The target is a nuclear transport factor 2 family protein: MSLRGKKLVEEFYRLFSNEPKEATALLHPEVTLDWYSSTGYRKLNKTNLTDLIKEMNVSYESLRLETYKTIKEDQNVVIYFSYYVKTIENPEEELPFGDFMVIWELKENLLYKGSQISQLPH

The starting antibody Fv has heavy (HC) and light (LC) chains, each numbered sequentially: VH: QVQLVQSGAEVKKPGASVKVSCKASGYIFPSEQMHWVRQAPGQGLEWMGRIYMFLPEKKYAPRLQDRVTMTRDTSTSTVYMELSSLRSEDTAVYYCARDSFGTPAYWGQGTTVTVSS VL: DVVMTQSPLSLPVTLGQPASISCKSSQSYVSKKGRTLLNWFQQRPGQSPRRLIYEVSKRDSGVPDRFSGSGSGTDFTLKISRVEAEDVGVYYCMQYVGAISTFGQGTRLEIK

Predicted complex (target, then binder):
Amino acid sequence: MSLRGKKLVEEFYRLFSNEPKEATALLHPEVTLDWYSSTGYRKLNKTNLTDLIKEMNVSYESLRLETYKTIKEDQNVVIYFSYYVKTIENPEEELPFGDFMVIWELKENLLYKGSQISQLPH
Amino acid sequence: QVQLVQSGAEVKKPGASVKVSCKASGYIFPSEQMHWVRQAPGQGLEWMGRIYMFLPEKKYAPRLQDRVTMTRDTSTSTVYMELSSLRSEDTAVYYCARDSFGTPAYWGQGTTVTVSS
Amino acid sequence: DVVMTQSPLSLPVTLGQPASISCKSSQSYVSKKGRTLLNWFQQRPGQSPRRLIYEVSKRDSGVPDRFSGSGSGTDFTLKISRVEAEDVGVYYCMQYVGAISTFGQGTRLEIK
Repeated sequence: MSLRGKKLVEEFYRLFSNEPKEATALLHPEVTLDWYSSTGYRKLNKTNLTDLIKEMNVSYESLRLETYKTIKEDQNVVIYFSYYVKTIENPEEELPFGDFMVIWELKENLLYKGSQISQLPH
Repeated sequence: QVQLVQSGAEVKKPGASVKVSCKASGYIFPSEQMHWVRQAPGQGLEWMGRIYMFLPEKKYAPRLQDRVTMTRDTSTSTVYMELSSLRSEDTAVYYCARDSFGTPAYWGQGTTVTVSS
Repeated sequence: DVVMTQSPLSLPVTLGQPASISCKSSQSYVSKKGRTLLNWFQQRPGQSPRRLIYEVSKRDSGVPDRFSGSGSGTDFTLKISRVEAEDVGVYYCMQYVGAISTFGQGTRLEIK
């Protein structure tokens, strides 16, 4: 059961692009995500996150996550990664989608409160 | 749920340029892609191109690629279409439309551009 | 360039009767995920277009089930099982091929 916290968060992002129901099952019913990006701030609830996962799953030909680091401290897990996408319209070219750092507070072995910072490609 | 609001009608002379804006409101997915489609009076729909809100990907219809430029401002959730070297044949209603599943799904109200001497 | 050909271009229909619109593409296309991005749009008089059908046969939310799409390869059909007065307008097919999208010429549906 060691690394259950890190593995849980890594599994969520692994499921994200292909297994929307399974990814959504790892979210606490009262999950929130505070997302700060170059385009502004948004707060997402379980409904919004479920919609996001579903839309991302159907919008791209592929979604590749490149994880650089996962760190656990107490009840929090920090994950640092980049997303790369291939569009349905141009599947021969992989495009950088963005760089992400997310802190997840876990509760009841589920993703409960997230704080996300992202940077779009330049 | 997403609303698209376009800038107002324009009257231009031949040889000028026009820039039409399209502002998205409501929840905007990271995959947000915007299309531009025009319709000349009494004519059908003509796809002009597409641009992503959050990716550097865009594509123009080959017939227009020398004269059309699409840009975006992610901080205001706004896309722009600029058409240069205007001709009378460019008189049309210009629509922006939000993509869903690779094609235009939700359309703005349209912007009338009139090109006349 | 890809050409999308609709027939008929004018379609007068008696209220309550079925209607059928054909769309033929000069090229077939299937995405790497096996999707055929063929769509149908309705434009009521004086309004912006509205998507009815995506991926050949999938209805958008809020589209009545009297609308159905079918087809494969280069031949596609939109059917209205029972035409209602609100169905008056112009119908366009559109297909994504080769990174671009192309509309058909449109079919004007009118009530006799």

All structures and binding outcomes here are computed predictions about the interface, and none has been tested experimentally.

The first variant, HC Y52L with LC K33N, is predicted to bind more weakly than the starting Fv, which remains the parent sequence. In the parent, HC Tyr52 rests against target Thr87 and Glu89 and hydrogen-bonds to the latter, while LC Lys33 bonds to the backbone of target Tyr60. Leucine lacks the ring and hydroxyl, and asparagine has less reach than lysine, but without a reliable pose neither can be singled out.

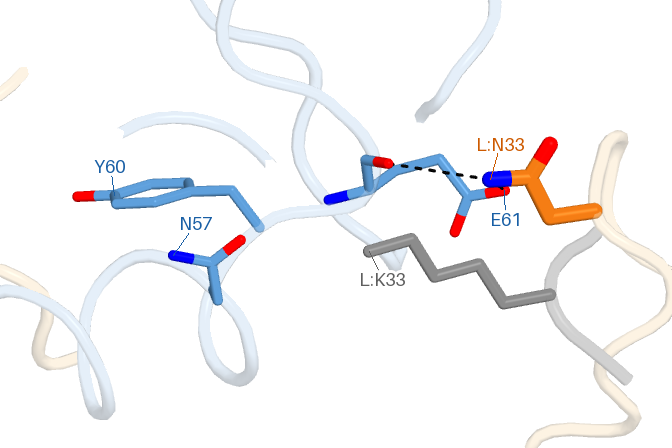
LC K33N near target Asn57, Tyr60 and Glu61, with the old side chain gray, the new one orange and target residues blue. Each close-up shows one of several predicted models, with close polar atoms joined by dashes; some don't hold up in repeat predictions, and the text doesn't count them.

HC F54W/L55M gives a predicted loss. In CDR-H2, Phe54 lies against target Thr39 and Leu120, and HC Leu55 meets a hydrophobic patch formed by target Tyr60, Val85 and Phe97. Both substitutions stay hydrophobic, suggesting that shape also matters, although the variant's placement is uncertain.

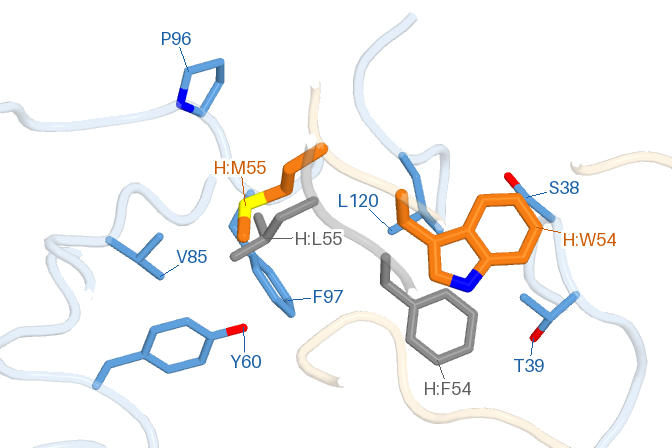
HC F54W/L55M with target Thr39, Tyr60, Val85, Phe97 and Leu120.

For HC Y52I/F54M, the predicted effect is negative. The substitutions remove both aromatic rings and the hydroxyl that bonds to target Glu89. That may account for the result, but the new contacts cannot be modelled with confidence.

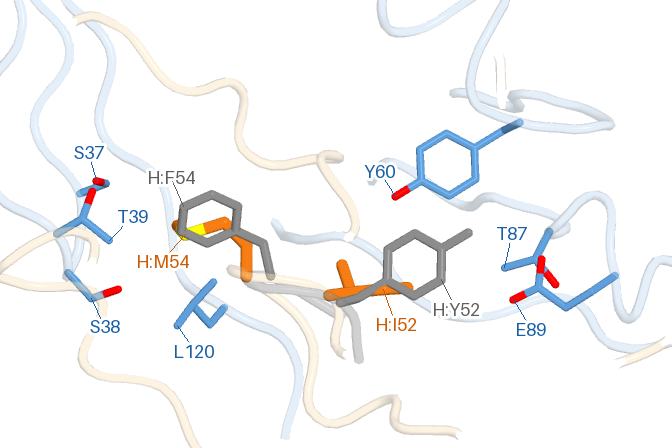
HC Y52I/F54M with target Thr39, Thr87, Glu89 and Leu120.

Combining HC Y27Q with LC Y29F leaves predicted binding about the same, and the parent sequence is kept. HC Tyr27 touches target Arg42 and Leu44, whereas glutamine retains only Arg42. LC Tyr29 merely grazes target Ile88, so phenylalanine's lack of a steady contact probably costs little.

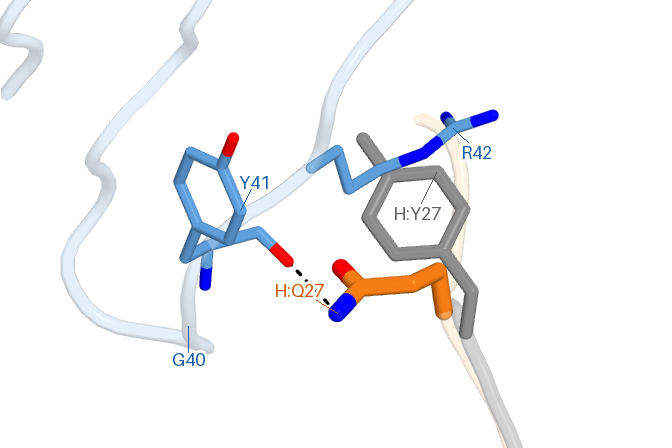
HC Y27Q near target Gly40, Tyr41 and Arg42, with the old binder laid onto the new pose.

HC F54D/L55Y produces a large predicted loss. Aspartate would put a charge where a ring meets target Thr39 and Leu120, and tyrosine could crowd the patch around target Val85 and Phe97. Both explanations are inferred from the parent sequence, since the variant has no dependable pose.

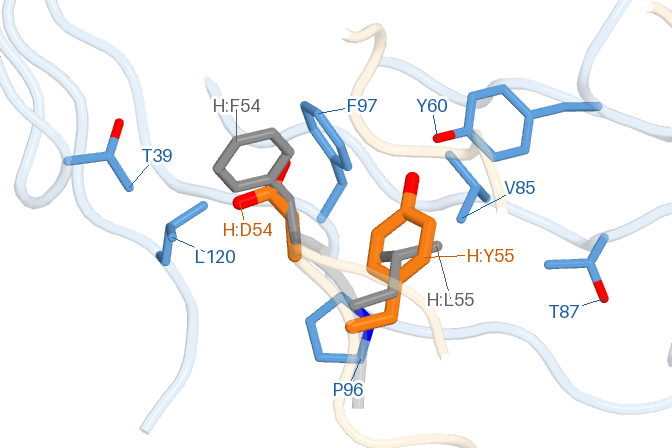
HC F54D/L55Y laid onto the earlier pose, with target Thr39, Tyr60, Val85, Phe97 and Leu120.

The predicted effect of LC K33N/R35K is roughly neutral, and the pair is not adopted. LC Asn33 exchanges lysine's hydrogen bond to the target Tyr60 backbone for one from its own backbone to target Glu61. LC Lys35 loses arginine's bond to the target Val58 backbone. Neither original bond appears essential, which points to HC Y52L as the likelier liability in the first variant.

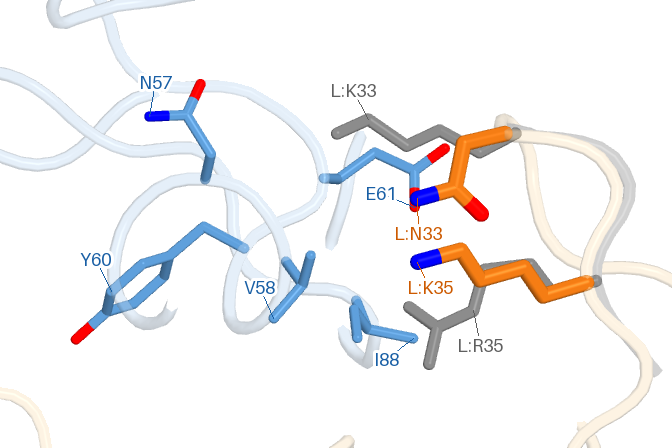
LC K33N/R35K with target Asn57, Val58, Tyr60 and Glu61.

HC Y52F/L55P is predicted to bind more weakly. Phenylalanine keeps the ring but cannot hydrogen-bond to target Glu89, while proline constrains the loop and offers the hydrophobic patch less side chain than leucine. Either could contribute, and the modelled complex is too uncertain to say more.

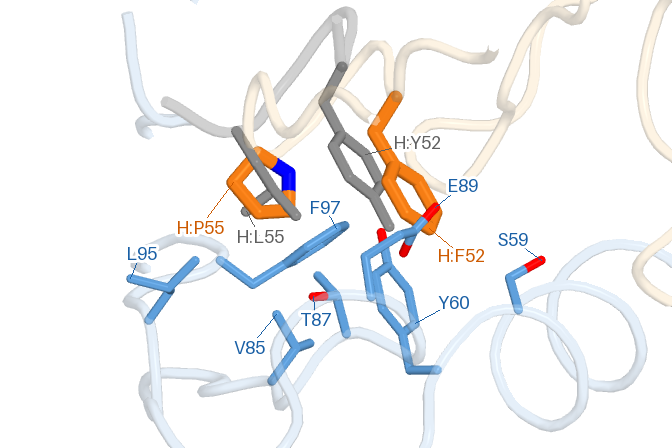
HC Y52F/L55P with target Tyr60, Val85, Thr87, Glu89 and Phe97.

HC S31R with LC Y96M makes little predicted difference and is set aside. HC Arg31 lies against target Ser59 and Tyr60 but gives up serine's hydrogen bonds to target Glu55 and Ser59. LC Met96 touches target Glu89, as tyrosine does. The pose shifts, and new contacts, such as HC Pro56 against target Pro96, may offset those lost.

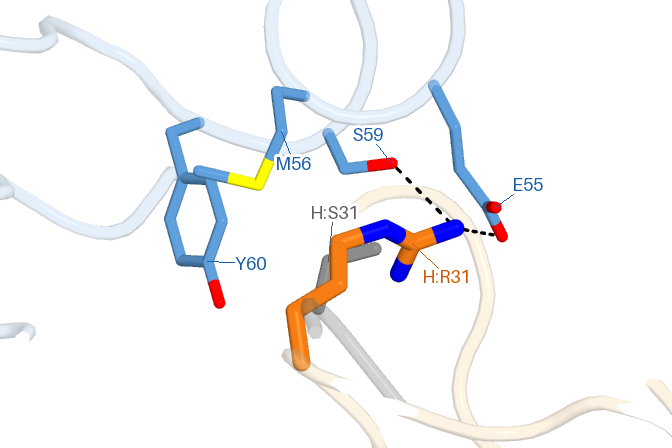
HC S31R with target Glu55, Met56, Ser59 and Tyr60.

With HC F29P/F54L, predicted binding is essentially unchanged, so the parent sequence stands. HC Phe29 contacts target Asp51, Leu52 and Glu55, whereas proline only brushes Glu55. HC Leu54 likewise sits loosely by target Thr39 and Pro121. A new bond from the HC Pro30 backbone to target Tyr60 may compensate, but the contacts do not fully explain this tolerance.

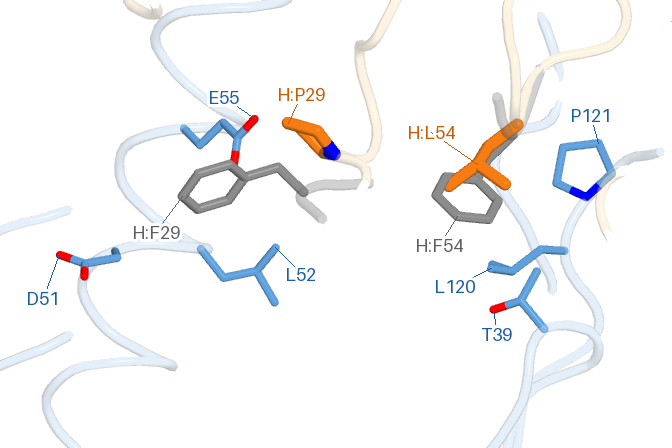
HC F29P/F54L with target Thr39, Asp51, Leu52, Glu55 and Leu120.

HC D99Q/S100R yields a predicted gain and becomes the parent sequence. Neither original CDR-H3 residue holds a steady target contact. Now HC Arg100 forms a salt bridge with target Glu55, HC Gln99 lightly touches target Glu55 and Ser59, and HC Phe101 reaches target Lys54. Removing a negative charge and adding a positive one plausibly suits the acidic side chains of this helix, though the two contributions cannot be separated.

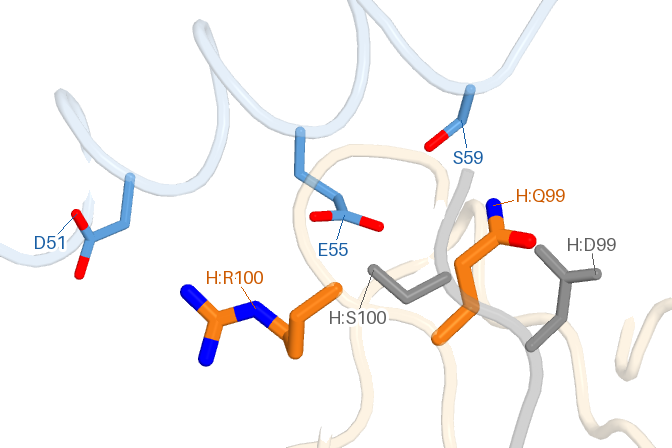
HC D99Q/S100R with target Asp51, Glu55 and Ser59.

Against this parent sequence, HC Y27Q/S31T has a negative predicted effect. HC Gln27 makes only glancing contact with target Arg42, while HC Thr31 preserves serine's contacts with target Met56 and Tyr60. Elsewhere, LC Lys32 trades its salt bridge with target Glu61 for a backbone hydrogen bond. Because Y27Q is tolerated in the earlier pairing, the cost may come from threonine or from the changed background.

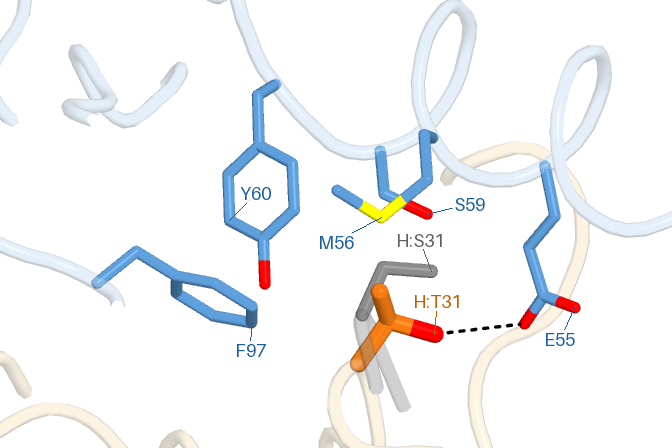
HC S31T with target Glu55, Met56, Ser59 and Tyr60.

HC Y27T/S31H results in a predicted loss. HC Thr27 only skims target Thr39 and Arg42, and HC His31 hydrogen-bonds to target Tyr60. The pose moves, and HC Arg50 loses its salt bridge with target Glu89, a change that new hydrogen bonds to that glutamate may not repay.

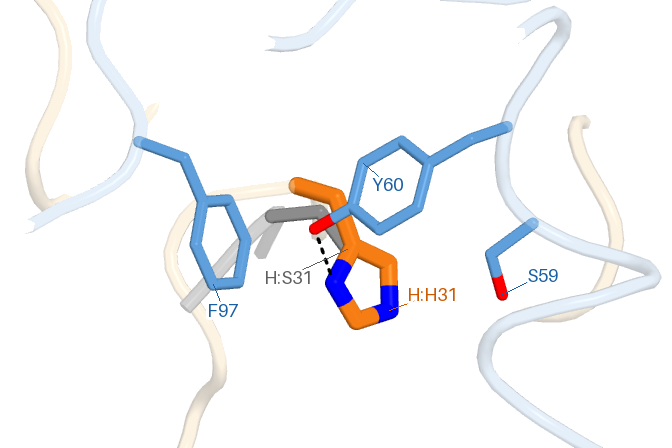
HC S31H near target Ser59, Tyr60 and Phe97, with the old binder laid onto the new pose.

HC P30Q with LC Y96R is predicted to bind much more tightly, and both substitutions are carried forward. HC Pro30 sits against target Trp35, Phe97 and Leu120. Glutamine keeps the latter two contacts and adds hydrogen bonds to target Ser118 and the Phe97 backbone, while the nearby HC Ile28 backbone gains one to target Thr39. LC Arg96 has less contact with target Ile88 than tyrosine does. An amide reaching polar groups on the target's strands seems the likelier source of the gain, but no variant isolates it.

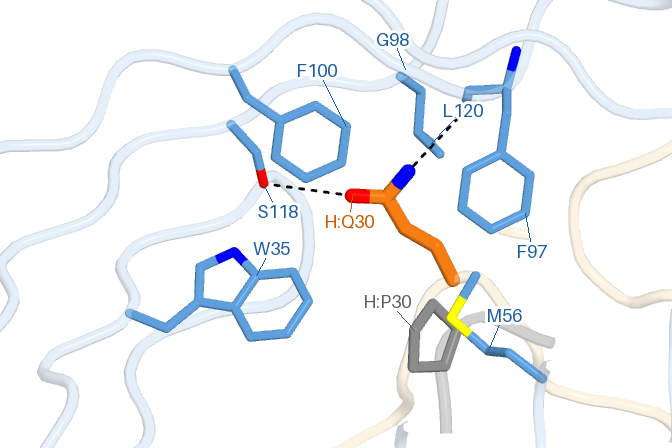
HC P30Q with target Trp35, Phe97, Ser118 and Leu120.

HC R50H/Q99N brings no clear predicted change and is not retained. HC His50 replaces arginine's salt bridge to target Glu89 with a hydrogen bond, and the shorter HC Asn99 bonds to target Glu55 but no longer to Ser59. LC Arg96 takes up a salt bridge with target Glu89, possibly balancing the exchange.

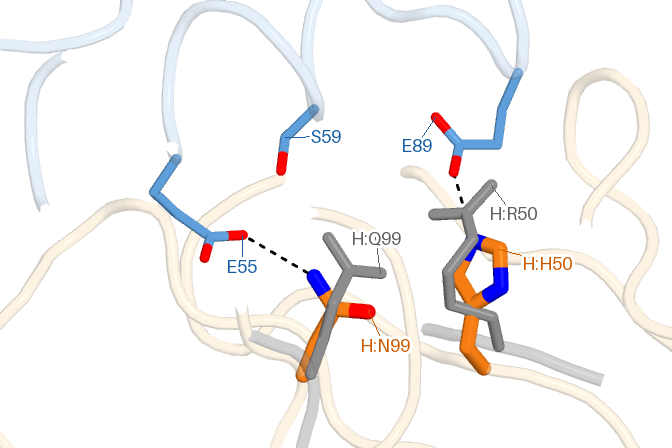
HC R50H/Q99N with target Glu55, Ser59 and Glu89.

The single substitution LC R35Y has a positive predicted effect and enters the parent sequence. Arginine touches target Val58 and hydrogen-bonds to target Asn57. Tyrosine keeps only the valine contact, while LC Lys33 forms new bonds to the target Asn57 side chain and Ser17 backbone. The ring may suit the nonpolar valine better, or the benefit may come from this local rearrangement.

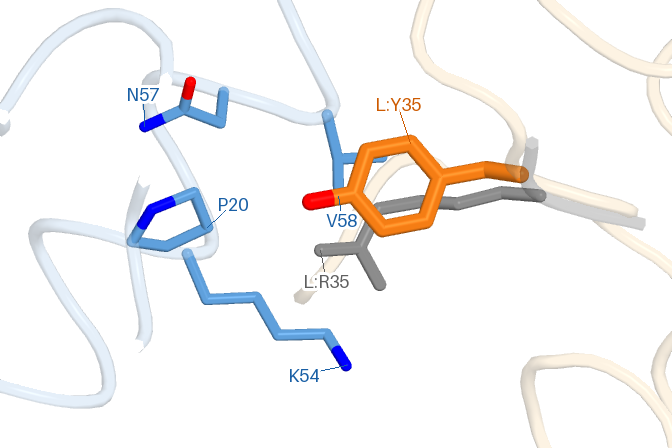
LC R35Y with target Pro20, Lys54, Asn57 and Val58.

LC L37H is predicted to bind about as well as the parent sequence, which keeps its leucine. Both side chains contact target Val58. HC Gln33 and Tyr52 gain hydrogen bonds to target Ser59 as LC Lys33 loses those to target Ser17 and Asn57, changes that may cancel.

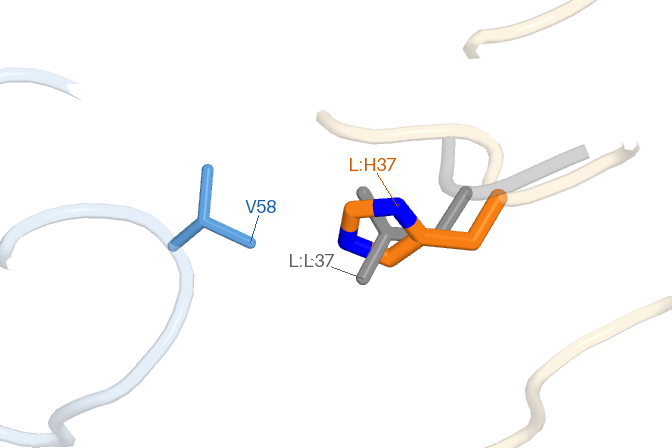
LC L37H beside target Val58.

The best design overall carries HC P30Q/D99Q/S100R and LC R35Y/Y96R. It has a confidently modelled interface and is predicted to bind much more tightly than the starting Fv.

Its sequence is: VH: QVQLVQSGAEVKKPGASVKVSCKASGYIFQSEQMHWVRQAPGQGLEWMGRIYMFLPEKKYAPRLQDRVTMTRDTSTSTVYMELSSLRSEDTAVYYCARQRFGTPAYWGQGTTVTVSS VL: DVVMTQSPLSLPVTLGQPASISCKSSQSYVSKKGYTLLNWFQQRPGQSPRRLIYEVSKRDSGVPDRFSGSGSGTDFTLKISRVEAEDVGVYYCMQRVGAISTFGQGTRLEIK

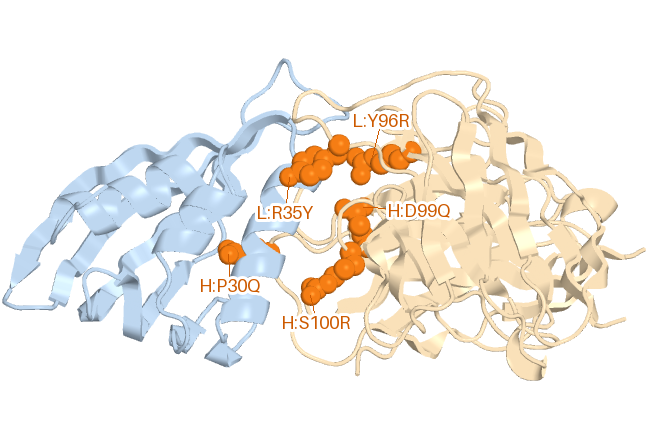
The final complex, with the target pale blue, the binder pale orange and side chains that differ from the start as orange spheres.

For this target, the predictions favor a neutral amide at HC 99 together with arginine at HC 100, facing the helix that bears target Asp51 and Glu55. In the final model, HC Gln99 bonds to target Glu55 and Ser59, and HC Arg100 pairs with target Asp51. They also favor tyrosine at LC 35 against target Val58, and glutamine at HC 30 in combination with LC Arg96. HC Gln30 still rests on target Phe97 and Leu120 in the final model, although its earlier hydrogen bonds are absent.

In CDR-H2, the predictions favor keeping HC Tyr52 to bond with target Glu89, a hydrophobic side chain such as phenylalanine at HC 54 beside target Thr39 and Leu120, and HC Leu55 against target Tyr60 and Leu95. The changes to avoid, all judged from paired substitutions, are replacing HC Tyr52 or Leu55, above all in F54D/L55Y, and altering HC Tyr27 and Ser31 together.